User: The target is aspartate dehydrogenase from a Lachnospiraceae bacterium.

Target sequence: MFGRKKKAENSISYDPKTQRPAMRVSICTGEKVAGFIENDTGRFHDMFLIHDNKDLQRFCDMTGTTPEDLEKIY

Starting minibinder: SNSLLLRKKRRRMAKKQLKLFDKYVEDDPNNYEKIYRAFVQNFIENGLYDYLPYLYRKYERNKARIERERALKAKKKKKKKKNQ

Predicted starting complex, target first:
Amino acid sequence: MFGRKKKAENSISYDPKTQRPAMRVSICTGEKVAGFIENDTGRFHDMFLIHDNKDLQRFCDMTGTTPEDLEKIY
Amino acid sequence: SNSLLLRKKRRRMAKKQLKLFDKYVEDDPNNYEKIYRAFVQNFIENGLYDYLPYLYRKYERNKARIERERALKAKKKKKKKKNQ
């Protein structure tokens, strides 16, 4: 194992060399789940629910993006 | 069977989903293609085949609006560069 995974403030483990932040959005329920996509496989790893704009902004801050730029999965 | 109740239920679902499509595209216009594909799959999975042409029509209207807005944005950036 050659690389150090970056941990978010609330103990979310993620590796920016191999993963990228994303949010899955259910068009059926409106549920939003923050997580990470594996760059080589496209697999999404669920981390936590996004309940409101504060949760979304916190996730974006932790991962170095913005709500507009954050990748969405539908 | 294939009762009048099932057809009414599908019509109500389709009307709701068509409204939601516009809302999702308005909230995230840069991903209108991803959103359209998700709604198409959802229509197929729920047997809403008769409503796919209505979804396509909404997709085309949203696409035209979004692409027009992108073109206007690009023209404004070009004008700002000229004035420097």
């Amino acid at each position: 194992m050659f690389g150090r995974k970056k941990k978010a403030e609330n103990s979310i483990s993620y590796d920016p060399k191999t993963q990228r932040p994303a949010m899955r959005v259910s068009i059926c329920t409106g549920e939003k789940v923050a997580g990470f996509i594996e760059n080589d496989t496209g697999r999404f790893h669920d981390m936590f629910l996004i309940h409101d704009n504060k949760d979304l902004q916190r996730f974006c801050d932790m991962t170095g993006t913005t709500p507009e730029d954050l990748e969405k999965i539908y | 069977s294939n009762s009048l109740l099932l057809r009414k239920k599908r019509r109500r679902m389709a009307k709701k989903q068509l409204k939601l499509f516009d809302k999702y595209v308005e909230d995230d216009p840069n991903n209108y293609e991803k959103i359209y594909r998700a709604f198409v799959q959802n229509f197929i999975e729920n047997g809403l085949y008769d409503y796919l042409p209505y979804l396509y029509r909404k997709y085309e209207r949203n696409k035209a609006r979004i692409e027009r807005e992108r073109a206007l944005k690009a023209k404004k950036k070009k004008k700002k560069k000229k004035n420097q």

All structures and outcomes here are computed predictions, untested by experiment.

If the binder carried Q17R, A38K and F39E, would it hold the target more firmly?

Model: No, far less firmly, the predictions say. Binder Ala38 originally rests against target Tyr74, while Phe39 and, marginally, Gln17 meet target Ile27. The variant has no reliable placement. Charges probably suit these nonpolar contacts poorly, though no single mutation can be blamed. The starting design stays as the reference, the best so far.

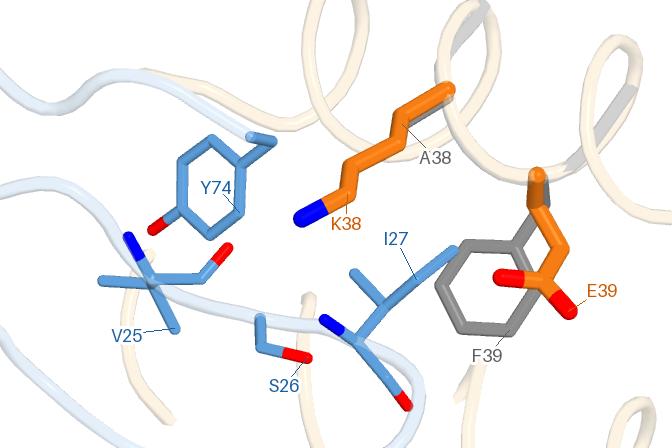
A38K and F39E are overlaid on the earlier pose near target Val25, Ser26, Ile27 and Tyr74, with old side chains gray, new ones orange and target residues blue. Dashes in these pictures mark polar contacts in a single prediction; only those that persist from model to model count as bonds in the text.

User: Tell me plainly whether L20D, A38F and F39I help or harm binding.

Model: They harm predicted binding greatly and are dropped. Binder Leu20 grazes target Ile27 beforehand, and again no dependable pose emerges. Aspartate may be too polar there, phenylalanine too bulky beside target Tyr74, or isoleucine a poor substitute for the binder's Phe39 ring.

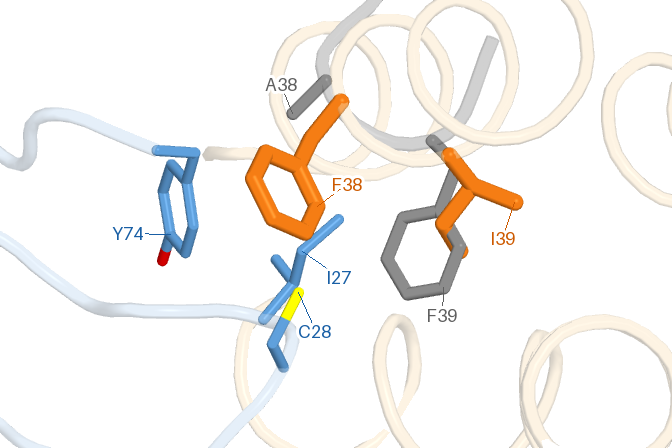
A38F and F39I are overlaid on the earlier pose near target Ile27, Cys28 and Tyr74.

User: My colleague thinks Y24L with N30K binds more poorly than the reference. Is that true?

Model: No, it is predicted to bind more strongly, and becomes the reference. In the binder's first helix, Leu24 keeps tyrosine's contacts with target Val25, Ile27 and Tyr74 but gives up a hydrogen bond to the Ser26 backbone. In the binder's loop, Lys30 hydrogen-bonds to the backbone of target Glu68, which asparagine only brushes. Binder Gln17 also gains a bond to target Ile27's backbone, and binder Leu20 settles against Ile27 and Cys28. Together these gains seem to outweigh the loss.

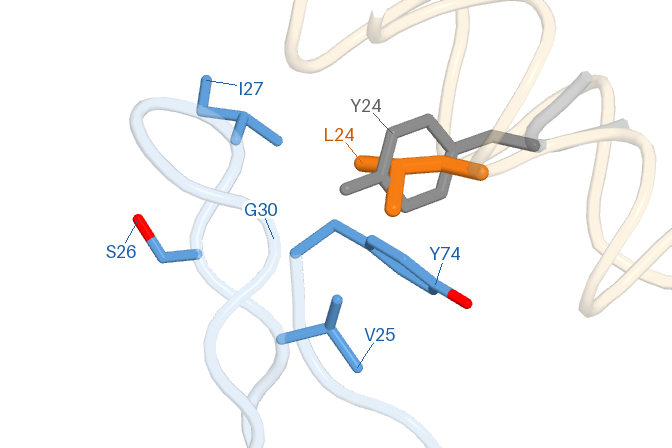
Y24L is shown with target Val25, Ser26, Ile27, Gly30 and Tyr74.

User: Would a variant with Q17M, L24Y and K34Y outcompete the reference?

Model: No, it is expected to lose, so the reference stands. Binder Met17 trades its hydrogen bond for packing against target Ile27 and Cys28, and binder Tyr24 regains the bond to target Ser26. Binder Tyr34 bonds to the target backbone at Tyr74 instead of Lys72. Although binder Lys16 gains a bond to target Thr29, binder Leu20 loses target Ile27, Cys28 and Thr29, which may matter more.

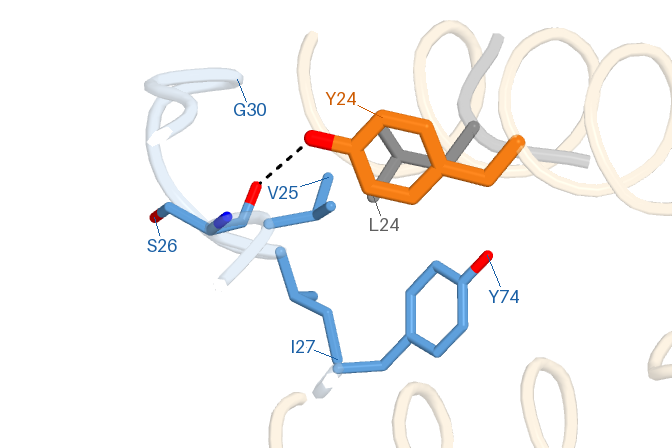
L24Y is shown with target Val25, Ser26, Ile27, Gly30 and Tyr74.

User: If the reference acquires N31W and F39I, which way does binding move?

Model: Sharply downward in the prediction, so neither is kept. Binder Asn31 skims target Lys72 and Tyr74, and binder Phe39 lies against target Ile27. The variant sits differently, with neither replacement in stable contact. Losing the ring may contribute, but so may the bulky tryptophan.

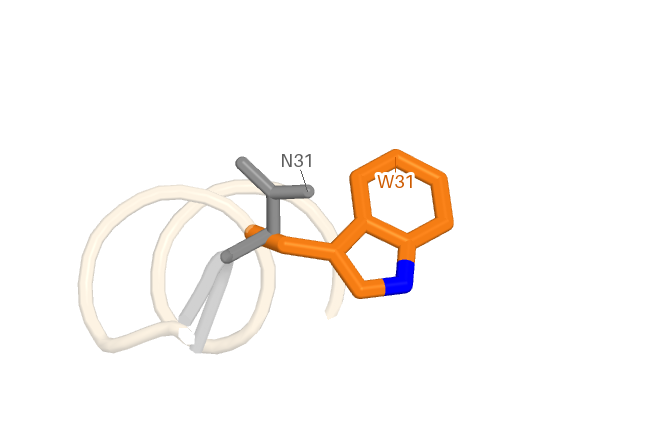
N31W is shown with the binders superimposed and no target residue close enough to draw.

User: With K30R and I35K, would the binder hold on more firmly?

Model: No, its modelled grip is far weaker, and both are discarded. The pose changes, and binder positions 30 and 35 lose target Glu68 and Tyr74, respectively. Charged lysine plausibly cannot replace isoleucine's nonpolar packing against that tyrosine.

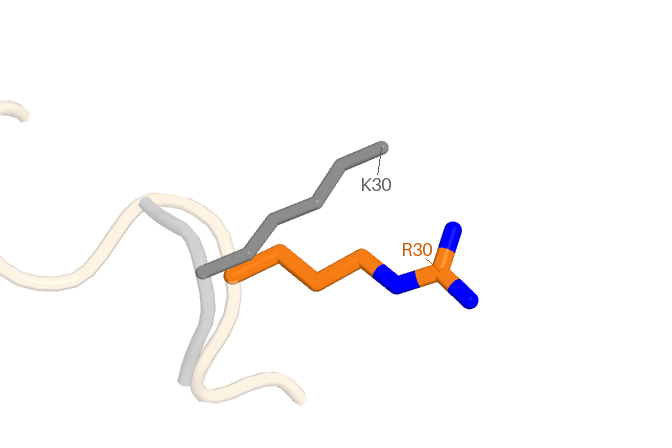
K30R is shown with the binders superimposed and no target residue within drawing range.

User: Do K30R, K34P and F39Y help or harm?

Model: They harm computed binding severely, leaving the reference unchanged. Binder Arg30 swaps the target Glu68 bond for a salt bridge with Asp69, binder Tyr39 adds a bond to target Ile27's backbone, and binder Asn31 meets target Tyr74. However, Pro34 loses lysine's contacts with target Lys72 and Tyr74, and the binder's Gln17 bond and Leu20 packing with target Ile27 disappear. Proline may also distort the second helix.

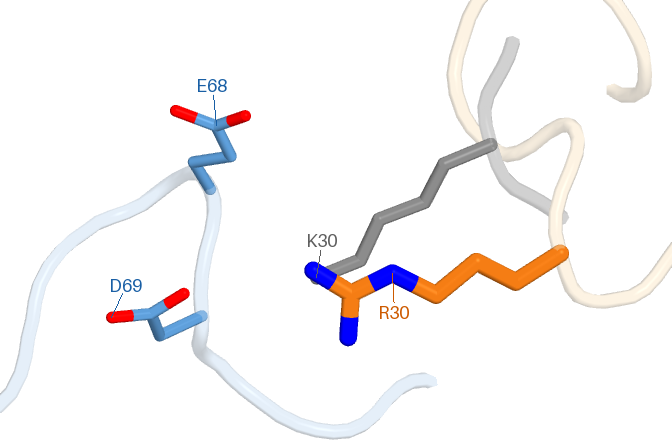
K30R is shown with target Glu68 and Asp69.

User: My colleague expects L24I with K30D to bind more poorly. Do you agree?

Model: Yes, predicted binding is weaker, so the reference stays. Binder Ile24 keeps target Val25 and Tyr74 but misses Ile27. Binder Asp30 loses the target Glu68 bond, presumably because its side chain cannot donate one. A new salt bridge from binder Asp27 to target Lys32 apparently fails to compensate.

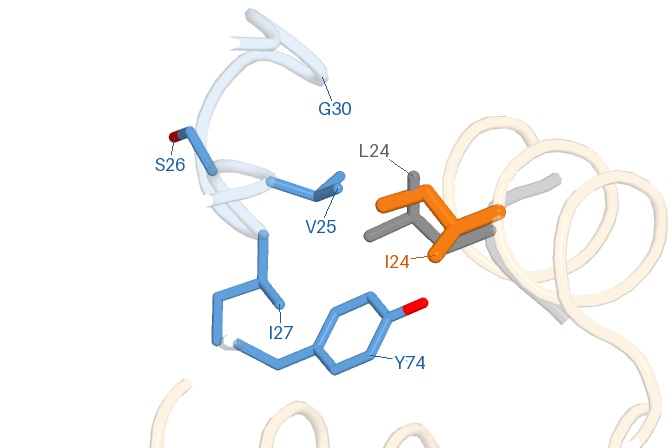
L24I is shown with target Val25, Ser26, Ile27, Gly30 and Tyr74.

User: Would D28I, I35L and F39L let the binder outcompete the reference?

Model: No, this variant is predicted to lose and is set aside. Binder Asp28 and Ile35 normally touch target Tyr74, the aspartate through a hydrogen bond too, while binder Phe39 meets target Ile27. All three positions disengage in a different pose, suggesting that hydrophobicity alone is insufficient.

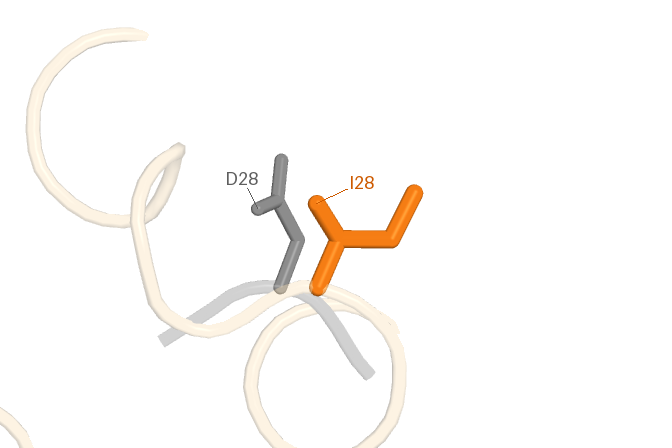
D28I is shown with the binders superimposed and no target residue near enough to draw.

User: Suppose the reference acquires Q17F, D27E and E33L. Where does binding go?

Model: Upward, by prediction, and all three enter the reference. Binder Phe17 exchanges the bond to target Ile27's backbone for packing against Cys28. Binder Glu27 forms a salt bridge with target Lys32, which the shorter aspartate scarcely reaches. Binder position 33 has no lasting contact before or after, so contacts cannot explain any contribution from it. This round isolates none of the three.

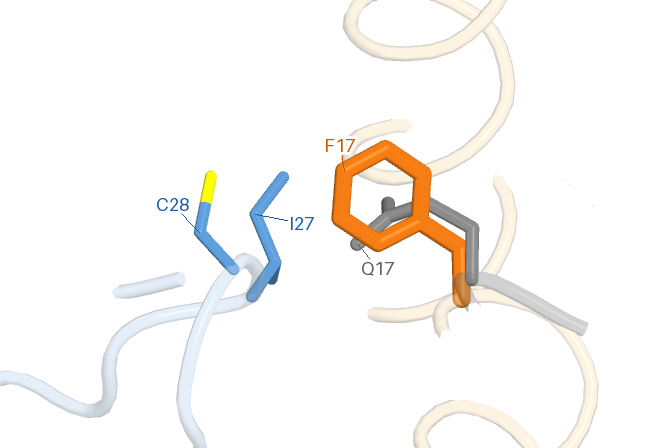
Q17F is shown with target Ile27 and Cys28.

User: Would L24I, E27D and K30A give a firmer hold?

Model: No, the expected hold is looser, and none is retained. Binder Ile24 still touches target Val25, Ile27 and Tyr74, and binder Asp27 still pairs with target Lys32. Alanine at binder position 30 loses the target Glu68 bond, a plausible cause, though subtler changes in fit could matter.

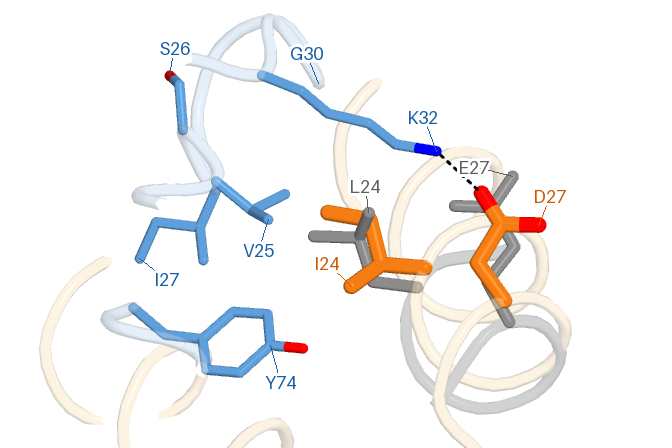
L24I and E27D are shown with target Val25, Ser26, Ile27, Gly30, Lys32 and Tyr74.

User: Plainly, do K30Y and I35L help or harm?

Model: They do great harm to predicted binding, so the reference holds. Binder Tyr30 loses the target Glu68 bond. Binder Leu35 keeps contact with target Tyr74, but binder Leu24 and Ala38 lose theirs, perhaps because the packing around that ring shifts.

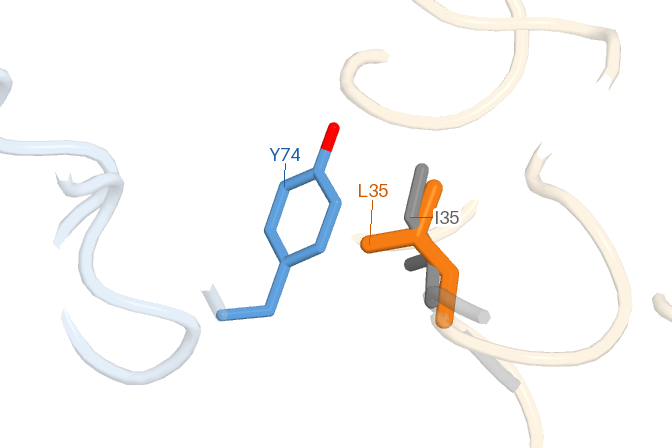
I35L is shown with target Tyr74.

User: Is my colleague justified in thinking L20F, D28H and F39W weaken binding?

Model: Yes, modelled binding is far weaker, and they are dropped. In the reference, binder Leu20 lies along target residues Ile27 to Gly30, binder Asp28 meets target Lys72 and Tyr74, and binder Phe39 meets target Ile27. The pose changes and no replacement keeps a stable contact, possibly because the larger side chains do not fit.

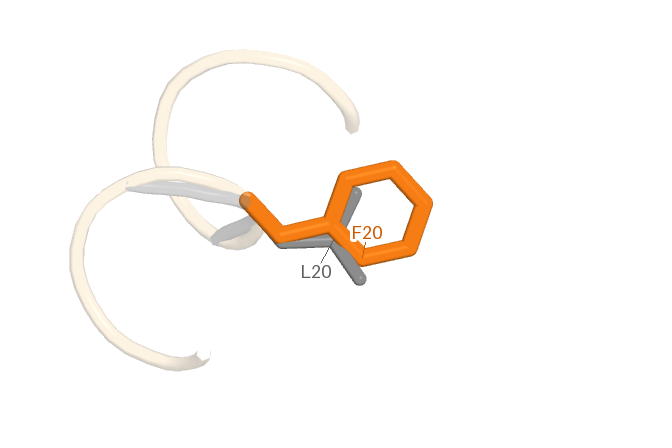
L20F is shown with the binders superimposed and no target residue within drawing range.

User: Would a variant with L24R, D28E and K34H beat the reference to the target?

Model: No, it is predicted to lose heavily and is not kept. All three original binder residues touch target Tyr74, and the variant cannot be placed reliably. Arginine may be especially unwelcome beside nonpolar target Val25 and Ile27, while the other mutations could disrupt hydrogen bonds to target Tyr74 and Lys72.

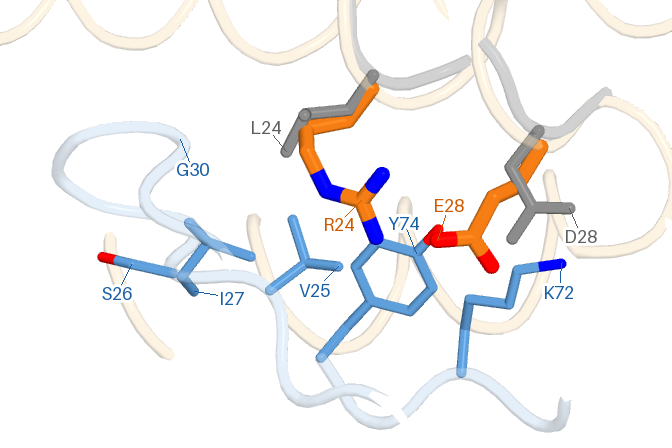
L24R and D28E are overlaid on the earlier pose near target Val25, Ser26, Ile27, Gly30, Lys72 and Tyr74.

User: If the reference gains L20R, E27A and K30Q, which way does binding move?

Model: Steeply downward in the prediction, so nothing carries forward. Binder Arg20 retains only target Ile27 from leucine's contacts, Ala27 loses the salt bridge to target Lys32, and binder Leu24 leaves target Val25. Binder Gln30 preserves the target Glu68 bond, which points toward the other two mutations.

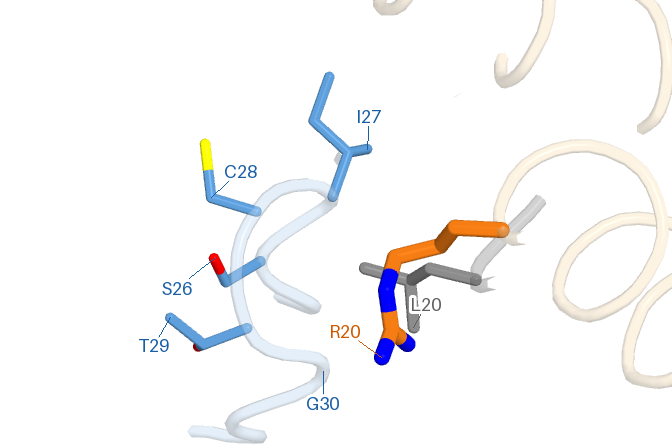
L20R is shown with target Ser26, Ile27, Cys28, Thr29 and Gly30.

User: With K16L and D28L, would the binder hold more firmly?

Model: No, its computed hold is far weaker, and the reference remains. Binder Lys16 only grazes target Cys28, whereas binder Asp28 touches target Lys72 and hydrogen-bonds to Tyr74. Neither leucine stays in contact in the altered pose. Losing aspartate's polar interaction seems the likelier cause.

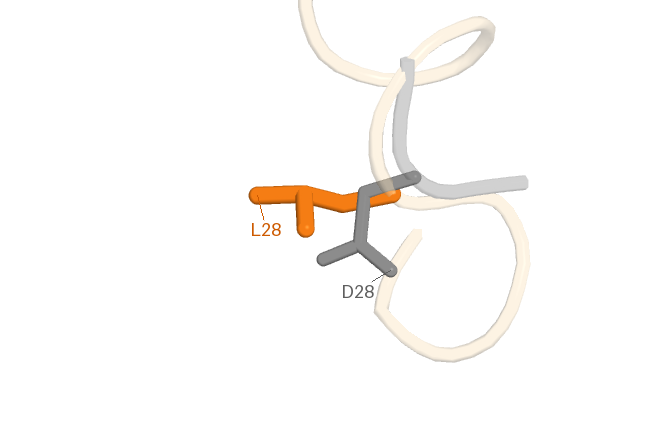
D28L is shown with the binders superimposed and no target residue close enough to draw.

User: Which design is best overall, and what does this target want?

Model: The best carries Q17F, Y24L, D27E, N30K and E33L. It is predicted to bind far better than the start, with a confidently modelled interface.

Final sequence: SNSLLLRKKRRRMAKKFLKLFDKLVEEDPKNYLKIYRAFVQNFIENGLYDYLPYLYRKYERNKARIERERALKAKKKKKKKKNQ

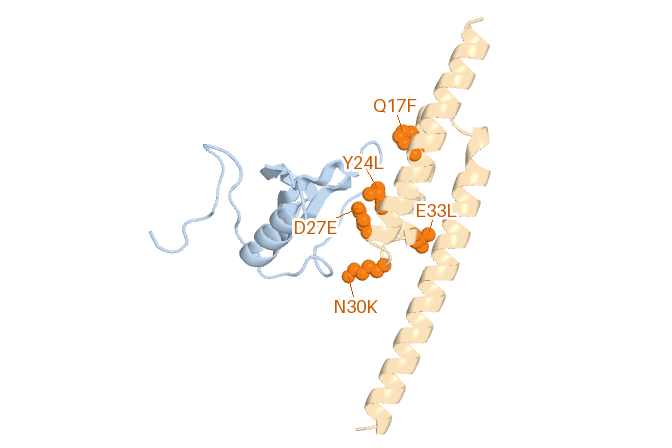
The final complex shows the target in pale blue, the binder in pale orange and the mutated side chains as orange spheres.

The predictions favor nonpolar packing around target Ile27 and Tyr74. On the binder's first helix, Phe17 meets target Cys28, Leu20 follows the target's Ile27 to Gly30 stretch, and Leu24 spans target Val25, Ile27 and Tyr74. On the second, branched Ile35 meets target Tyr74, aromatic Phe39 and polar Asn42 meet target Ile27, and small Ala38 touches both.

They also favor specific polar partners: acidic binder Glu27 and Asp28 for target Lys32 and Tyr74, and the hydrogen-bond donors Lys30 and Lys34 for the target backbone at Glu68 and Lys72.

They disfavor charges at binder positions 20, 24, 35, 38 and 39, extra bulk at 20 and 38, and replacing Asp28, Lys34, Ile35 or Phe39. Because every round combines mutations, these preferences for individual positions remain inferences.